Client: My target is a bacterial L-rhamnose mutarotase: MQNSFKRYCKTMELLNDPTLIEAYKKAHAKGAAWPEITQGMKEVGIIDMEIYLFGTKLFMIMDTIADFDHDKVMAELVLKPRQSEWEVHMSQFQDSSAEATADQKWQLMDRIYKMDK
The starting binder is this nanobody: EVQLVESGGGLVQPGGSLRLSCAASGFTEPVDMLYWVRQAPGKGLEWVATILQSTGITYYVDSVKGRFTISRDNAKKSLYLQMNSLRAEDTAVYYCARKVKSTGPYTGRTTSSHYRGQGTLVTVSS

Co-folded model of the target and the binder:
Amino acid sequence: MQNSFKRYCKTMELLNDPTLIEAYKKAHAKGAAWPEITQGMKEVGIIDMEIYLFGTKLFMIMDTIADFDHDKVMAELVLKPRQSEWEVHMSQFQDSSAEATADQKWQLMDRIYKMDK
Amino acid sequence: EVQLVESGGGLVQPGGSLRLSCAASGFTEPVDMLYWVRQAPGKGLEWVATILQSTGITYYVDSVKGRFTISRDNAKKSLYLQMNSLRAEDTAVYYCARKVKSTGPYTGRTTSSHYRGQGTLVTVSS
């Protein structure tokens, strides 16, 4: 089908420090993310990702291939090159444990509304 | 009452070495990670190196790998940065920092708090 993809929406808190929030935004600016991180996500079937910020709260949209087993794939992603190193680097900005994986940091959100067609 | 105090900065020639120290006092919360960040004149804050408290594993920004070494002494509550083969682009104010774990009063959830010292100036110039 034309819409054969999955969408996951997740949230996380940043530390409430304007300097750290600005540095976090710069680390995600175009071309700033480590190439290995993007490649690892693509290899496991993540098609696209956008991250939005309001105050200290992040909102992430992750689109994936239709045949995507979320929990299995997120466990595989941890093993991709530099993924754990990136997550430790990000921990300086985030209200999370420094040893947490991306799946442990990002909380899956419930979809409470979808427009009828 | 909590303090992080950096020392060991100064003027050094390219190719030289410096050792930065950071003394912590007044902290009662368990440490999650200890790290160094720096700010060059007119620039934003740049992460330099991290050591995880629980495992001792270290991480470095690419520009300092092989030249800088982060270390700690838990008994002395101190964090160190050995900087070798210094370059002009390493000129910055260096801050030690830590993230500690805390528990939220209503949810019982572990949350994090961030602390950063006042900094020590490193100038690399011939």
């Amino acid at each position: 089908m034309q819409n054969s993809f999955k969408r996951y929406c997740k949230t996380m808190e940043l530390l409430n420090d304007p300097t750290l929030i600005e540095a976090y935004k710069k680390a995600h600016a175009k071309g700033a993310a480590w190439p290995e991180i993007t490649q690892g996500m693509k290899e496991v079937g993540i098609i696209d990702m956008e991250i939005y910020l309001f105050g200290t709260k992040l909102f992430m949209i992750m689109d994936t291939i239709a045949d995507f087993d979320h929990d299995k794939v997120m466990a595989e992603l941890v093993l991709k090159p530099r993924q754990s190193e990136w997550e430790v680097h990000m921990s300086q900005f985030q209200d999370s444990s420094a040893e947490a994986t991306a799946d442990q940091k990002w909380q899956l959100m419930d979809r409470i509304y979808k427009m009828d067609k | 009452e909590v303090q992080l105090v950096e020392s060991g900065g100064g003027l050094v020639q390219p190719g030289g070495s410096l050792r930065l120290s950071c003394a912590a006092s007044g902290f009662t919360e368990p440490v999650d990670m200890l790290y160094w960040v720096r700010q060059a004149p007119g620039k934003g804050l740049e992460w330099v190196a991290t050591i995880l408290q629980s495992t001792g594993i270290t991480y470095y920004v690419d520009s300092v790998k092989g030249r800088f070494t982060i270390s700690r002494d838990n008994a002395k509550k101190s964090l160190y940065l050995q900087m070798n083969s210094l370059r002009a682009e390493d000129t910055a104010v260096y801050y030690c920092a830590r993230k500690v774990k805390s528990t939220g009063p209503y949810t019982g959830r572990t949350t994090s708090s961030h602390y950063r010292g006042q900094g020590t100036l490193v100038t690399v110039s011939s």
How does it sit on the target?

Consultant: The structures and binding changes here are computational predictions, not observations. Numbering runs sequentially along each chain, not by an antibody scheme.

The binder's Met33, Tyr35, Trp47, Thr50, Leu52 and Tyr59 cover a helical stretch of the target that includes Glu85, Val88, His89 and Gln92. The following target loop, Gln94 to Glu99, makes hydrogen bonds with binder Asp32, Ser54, Lys99 and Ser112. The binder's framework adds salt bridges from Asp62, Lys65 and Arg116 to target Arg82, Glu85 and Asp17, respectively.

Client: Call the best design at each point the template. What does S112F, in CDR3, do to this one?

Consultant: It is predicted to be strongly beneficial, and the mutant becomes the template. Serine's hydrogen bond to the backbone of target Ser96 goes, but the binder's backbone bond to target Asp95 stays, and the ring lies against Asp95, Ser96 and Ser97. Covering that loop seems worth more than the lost bond. Binder Leu52 also loses contact with target Val88.

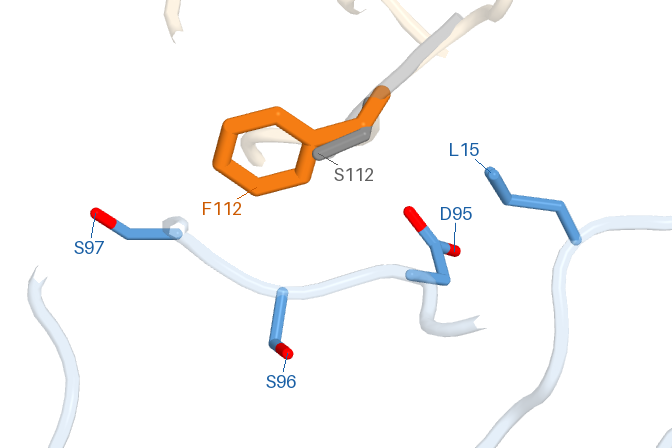
S112F beside target Asp95, Ser96 and Ser97, with the old side chain gray, the new one orange and target residues blue. Each close-up shows one of several predicted models, with close polar atoms joined by dashes; a bond that most other predictions lack is treated as absent in the text.

Client: What about S54K in CDR2?

Consultant: It ranks about the same, so the template keeps Ser54. Serine hydrogen-bonds to target Glu99, whereas lysine only grazes it despite the opposite charge. Contacts gained elsewhere may compensate: binder Asp32 bonds to target Ser97, and binder Leu52 meets target Val88 again.

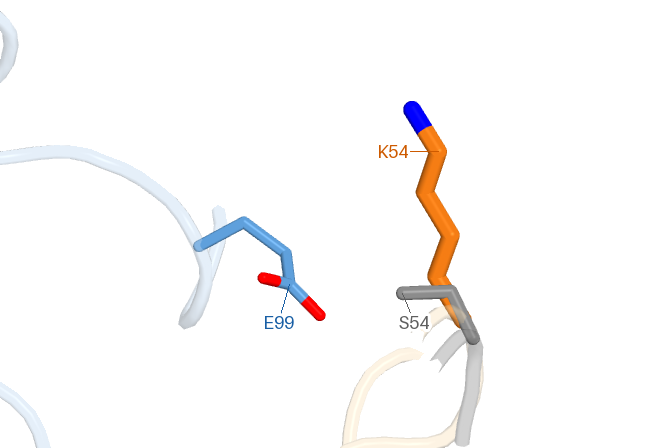
S54K beside target Glu99.

Client: And L52Y, in the same loop?

Consultant: That is expected to reduce affinity sharply. The template's leucine rests on target Ala98. Tyrosine reaches target Val88 and Glu99 too, and hydrogen-bonds to the Ala98 backbone. These added contacts don't explain the drop, though the larger ring may be hard to accommodate.

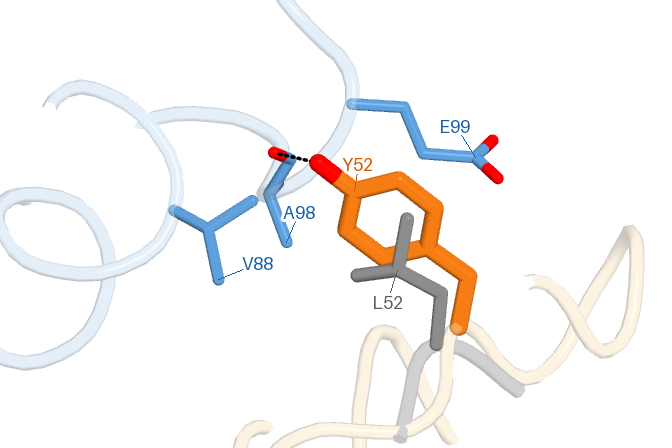
L52Y with target Val88, Ala98 and Glu99.

Client: How does Y59D+F112L+H114D fare?

Consultant: By the model, it is far less likely to bind. In the template, Tyr59 lies on target Glu85 and Val88, Phe112 on the target loop, and His114 on target Leu20. The mutant cannot be placed reliably, so its contacts are unknown. It removes three rings and adds two negative charges, and no single mutation can be blamed.

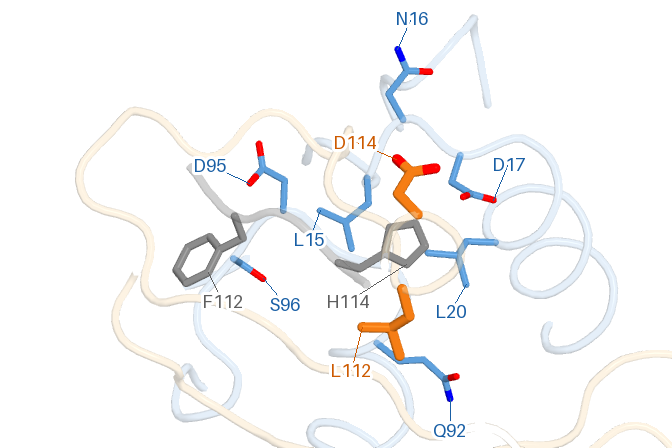
F112L+H114D laid onto the template's pose, near target Leu15, Asp17, Leu20 and Asp95.

Client: What happens with H114A alone?

Consultant: It ranks better, and Ala114 joins the template. Histidine leaned on target Leu20, while alanine just brushes Leu15 and Leu20. Less contact doesn't itself explain a gain; perhaps a bulky, polar ring is poorly suited to those hydrophobic leucines.

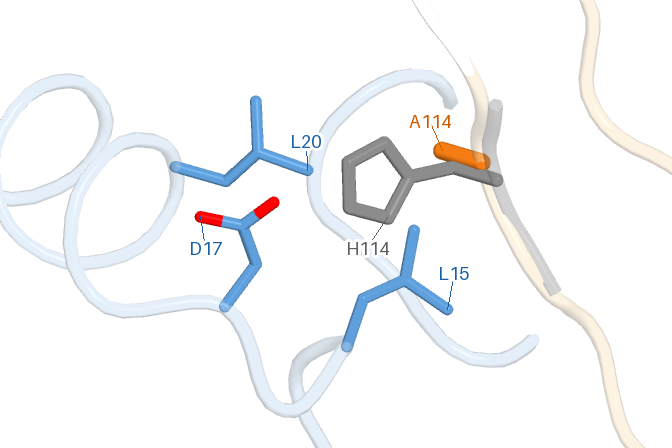
H114A near target Leu15, Asp17 and Leu20.

Client: Suppose F112S now restores the serine.

Consultant: The reversal is predicted to be deleterious. The backbone hydrogen bond to target Asp95 survives, but serine packs against that residue alone, leaving target Ser96 and Ser97 uncovered. This supports the idea that the ring's broad contact matters.

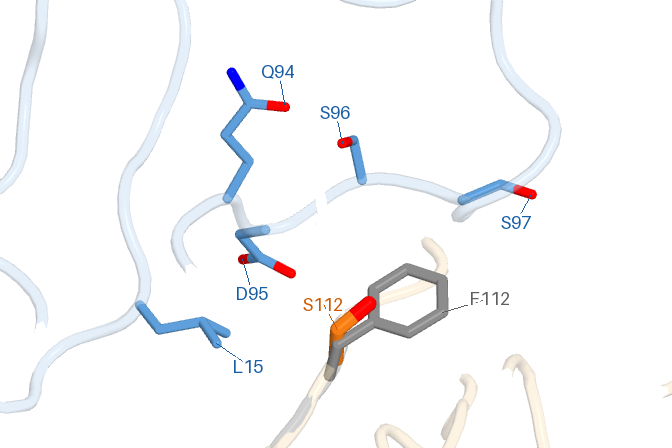
F112S beside target Leu15 and Gln94 to Ser97.

Client: What does Y35R do in CDR1?

Consultant: It is expected to reduce affinity. Like tyrosine, arginine lies against target Gln92, and it adds a hydrogen bond there. However, binder Trp47, Thr50 and Leu52 lose their packing with target Trp34, Val88 and Ala98, respectively. One new bond apparently cannot pay for loosening the surroundings.

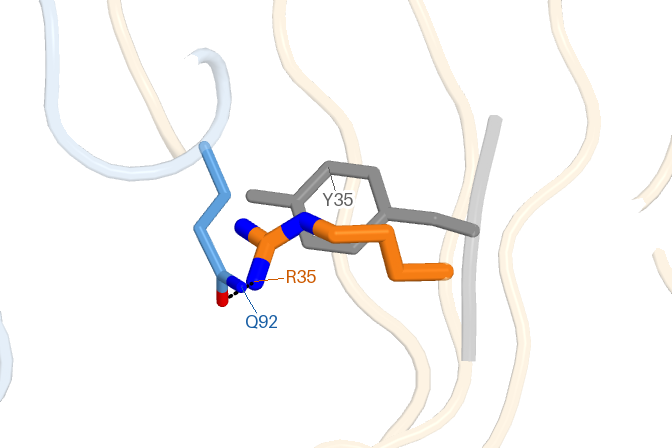
Y35R beside target Gln92.

Client: And F112L on its own?

Consultant: That mutant ranks far worse, so Phe112 stays. Leucine keeps the backbone bond and touches target Asp95 and Ser96, but misses Ser97. It costs more than serine did despite touching more, so coverage cannot be the whole explanation. A flat ring may fit where a branched side chain sits awkwardly.

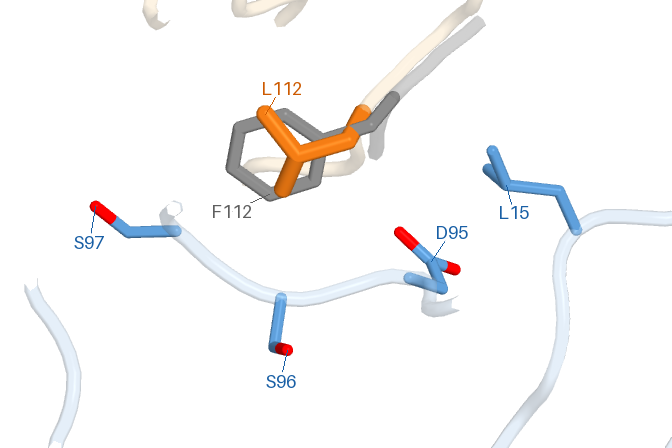
F112L with target Leu15, Asp95, Ser96 and Ser97.

Client: What is the prediction for D32H, in CDR1?

Consultant: It is predicted to be strongly deleterious. Aspartate sits against target Ser97 and Ala98 and bonds to the Ala98 backbone. Histidine keeps that bond and adds one to Ser97, but no longer packs against Ala98, and neither do binder Met33 and Leu52. The ring may unsettle the fit around this loop.

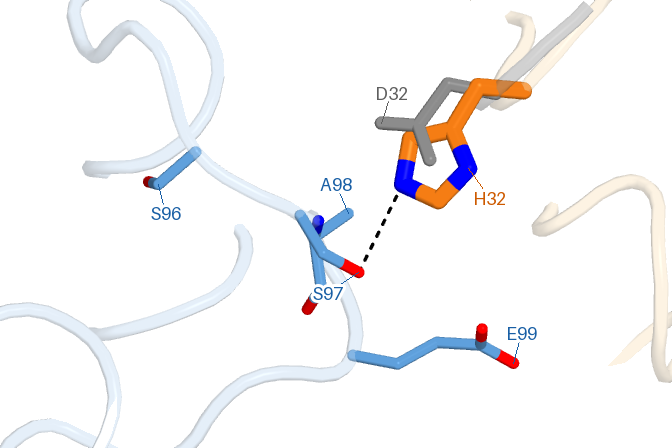
D32H alongside target Ser96 to Glu99.

Client: How about M33S+G104D+F112Y?

Consultant: Together they are expected to enhance affinity, and all three enter the template. Methionine contacted target Ser91, Gln92 and Ala98, while serine hardly reaches Ala98. Binder position 104 has no lasting contact either way, and Tyr112 keeps phenylalanine's contacts. Binder Leu52 gains target Glu99, as binder Asp32 stops packing against Ala98. None of this clearly explains the gain, and the credit cannot be divided.

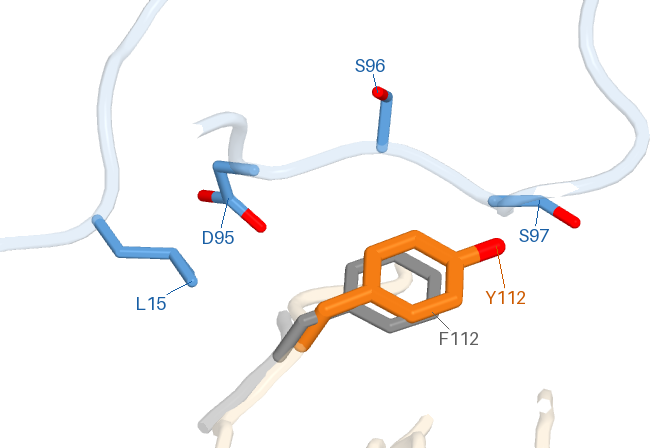
F112Y beside target Leu15, Asp95, Ser96 and Ser97.

Client: Where does D32F+Y112H+S113F land?

Consultant: It ranks far worse. Phe32 still touches target Ser97 but loses aspartate's hydrogen bonds to Ser97 and the Ala98 backbone. His112 keeps the loop packing and adds bonds to target Asp95, Ser96 and Ser97, while Phe113 loses serine's faint contact with target Leu15. Binder Tyr59 and Asp62 also shed some packing, and Trp47 gains some. Position 32 is a plausible cause, but it isn't isolated here.

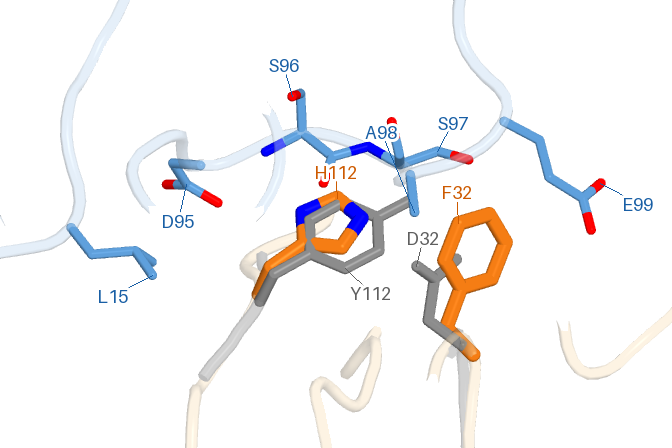
D32F+Y112H with target Leu15 and Asp95 to Glu99.

Client: What about T50A in CDR2?

Consultant: The model makes this mutant less likely to bind. Threonine sits against target Val88, which the shorter alanine scarcely reaches. Binder Tyr59 and Asp62 lose packing with target Ser84 and Arg82, although binder Trp47 picks up target Gln92. Threonine probably fills useful space against the helix.

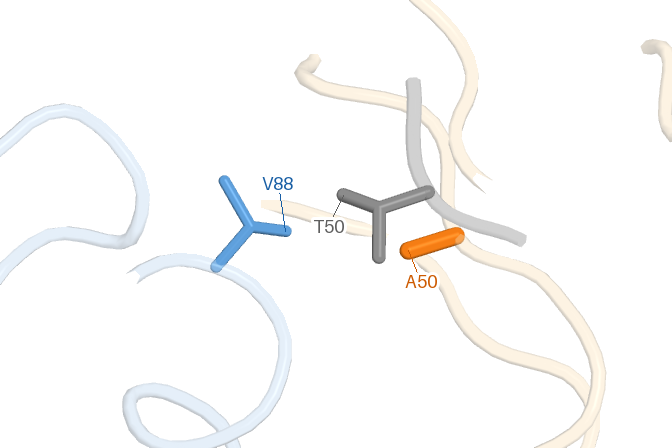
T50A beside target Val88.

Client: And Y35E+T50N+Y112F?

Consultant: A large reduction in affinity is expected. Glu35 almost loses the contact tyrosine made with target Gln92. Asn50 still meets target Val88, and Phe112 keeps its backbone bond to target Asp95 but packs only against Ser96 and Ser97. Binder Trp47 and Tyr59 let go of target Trp34 and Ser84. Since Phe112 served earlier templates well, suspicion falls on the other two mutations, without proof.

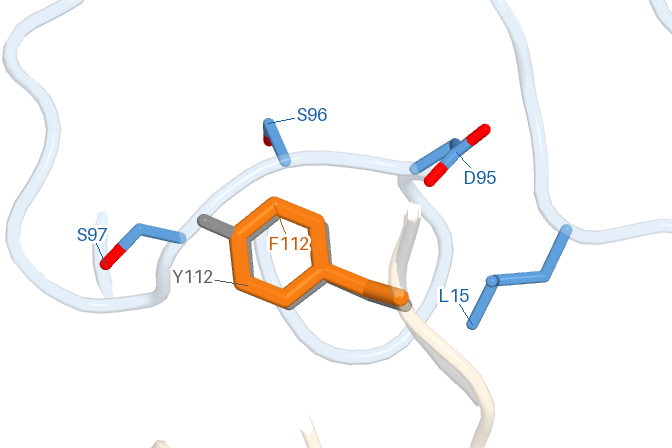
Y112F near target Leu15, Asp95, Ser96 and Ser97.

Client: What comes of L34D+L52K+T111S?

Consultant: The combination is predicted to be deleterious. Lys52 lies against target Ala98 and Glu99 as leucine did, binder position 34 stays out of steady contact, and position 111 still skims target Asp95. The contacts offer no explanation. Replacing hydrophobic Leu34 with a charge might disturb the nanobody's own fold.

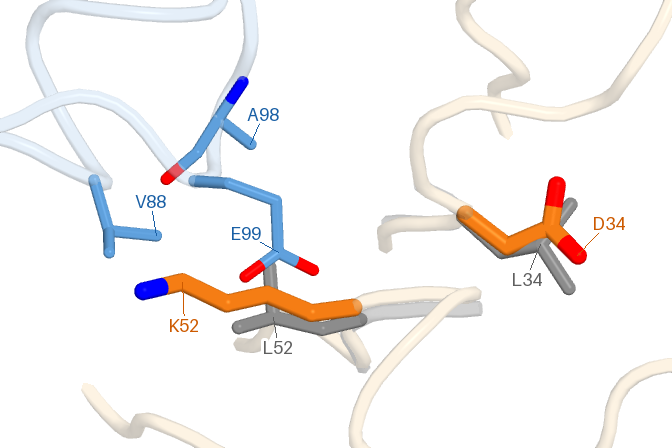
L34D+L52K with target Val88, Ala98 and Glu99.

Client: And L52I+Q53E+T111S?

Consultant: This one is predicted to be neutral, leaving the template unchanged. Isoleucine preserves the contacts with target Ala98 and Glu99, binder position 53 has no stable partner before or after, and Ser111 skims target Asp95 as threonine did. Because T111S is shared, the previous mutant's loss more likely came from L34D or L52K.

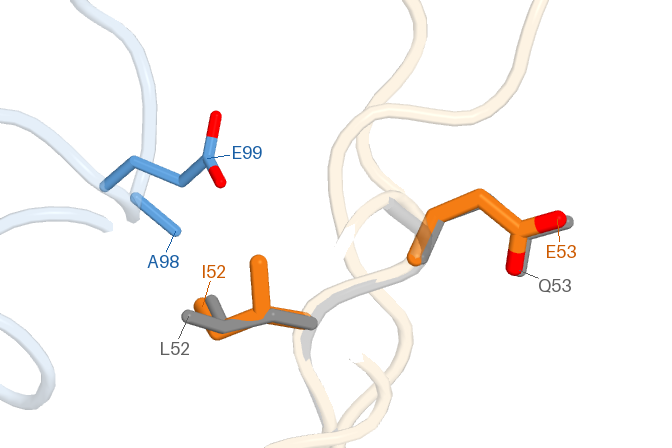
L52I+Q53E near target Ala98 and Glu99.

Client: What if D32N removes the charge at position 32?

Consultant: Affinity is expected to stay about the same, and the template keeps aspartate. Asparagine reproduces its packing against target Ser97 and its hydrogen bonds to Ser97 and the Ala98 backbone. Set beside the histidine result, this suggests that a compact, polar shape matters more than charge.

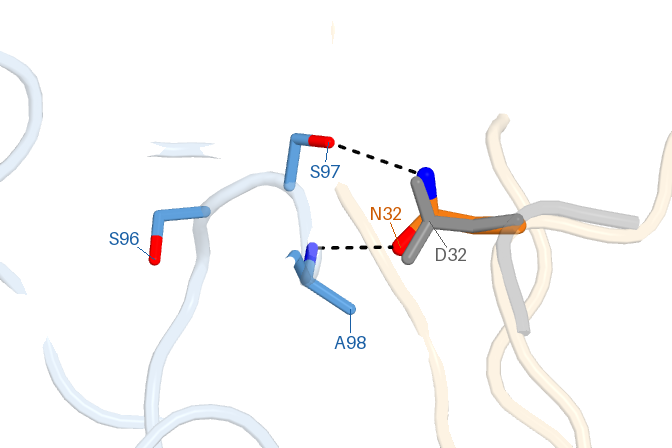
D32N beside target Ser96, Ser97 and Ala98.

Client: How does T103I in CDR3 compare?

Consultant: It ranks level with the template and isn't carried forward. Neither threonine nor isoleucine makes a persistent target contact, so the added hydrophobic surface presumably has nothing to meet.

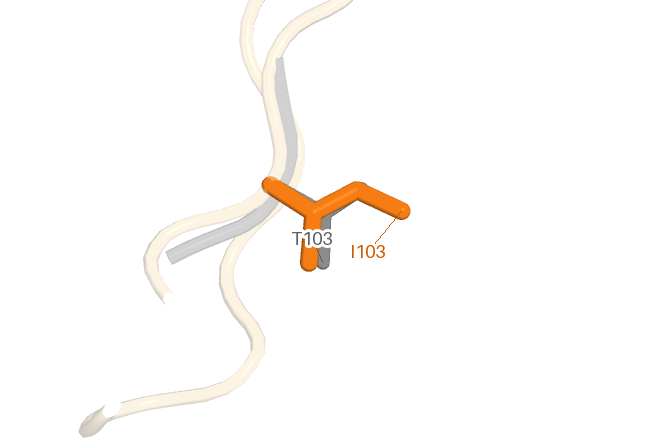
T103I, with no target residue near enough to draw.

Client: Which design is best overall, then?

Consultant: The one carrying M33S+G104D+S112Y+H114A relative to the start. It ranks far better than the starting design, and its interface is predicted with confidence. Its sequence is: EVQLVESGGGLVQPGGSLRLSCAASGFTEPVDSLYWVRQAPGKGLEWVATILQSTGITYYVDSVKGRFTISRDNAKKSLYLQMNSLRAEDTAVYYCARKVKSTDPYTGRTTYSAYRGQGTLVTVSS

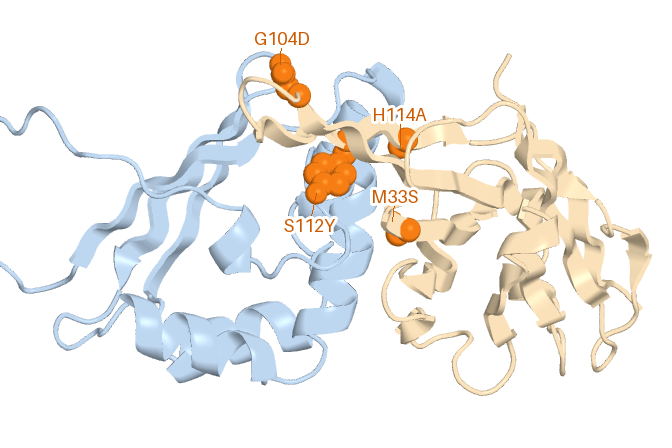
The whole final complex, with the target pale blue, the binder pale orange and side chains that differ from the start as orange spheres.

Client: What does this target want from a binder?

Consultant: Along the target's Asp95 to Glu99 loop, the predictions favor phenylalanine or tyrosine at binder position 112, a compact hydrogen-bonding aspartate or asparagine at 32, and leucine or isoleucine at 52. Against the helix, they favor binder Tyr35 on target Gln92 and binder Thr50 on target Val88. Near target Leu20, alanine is preferred to histidine at binder position 114.

The modelled interface also rests on the binder's aromatic Trp47 and Tyr59, its Asp62 and Lys65 salt bridges, and its Lys99 bonds to the target backbone, though none was varied alone.

The predictions argue against leucine or serine at 112, bulky rings at 32, tyrosine at 52, arginine at 35 and alanine at 50. Several mutants gain hydrogen bonds yet rank worse, so the model appears to favor side chains that preserve the surrounding fit over those that merely add a bond.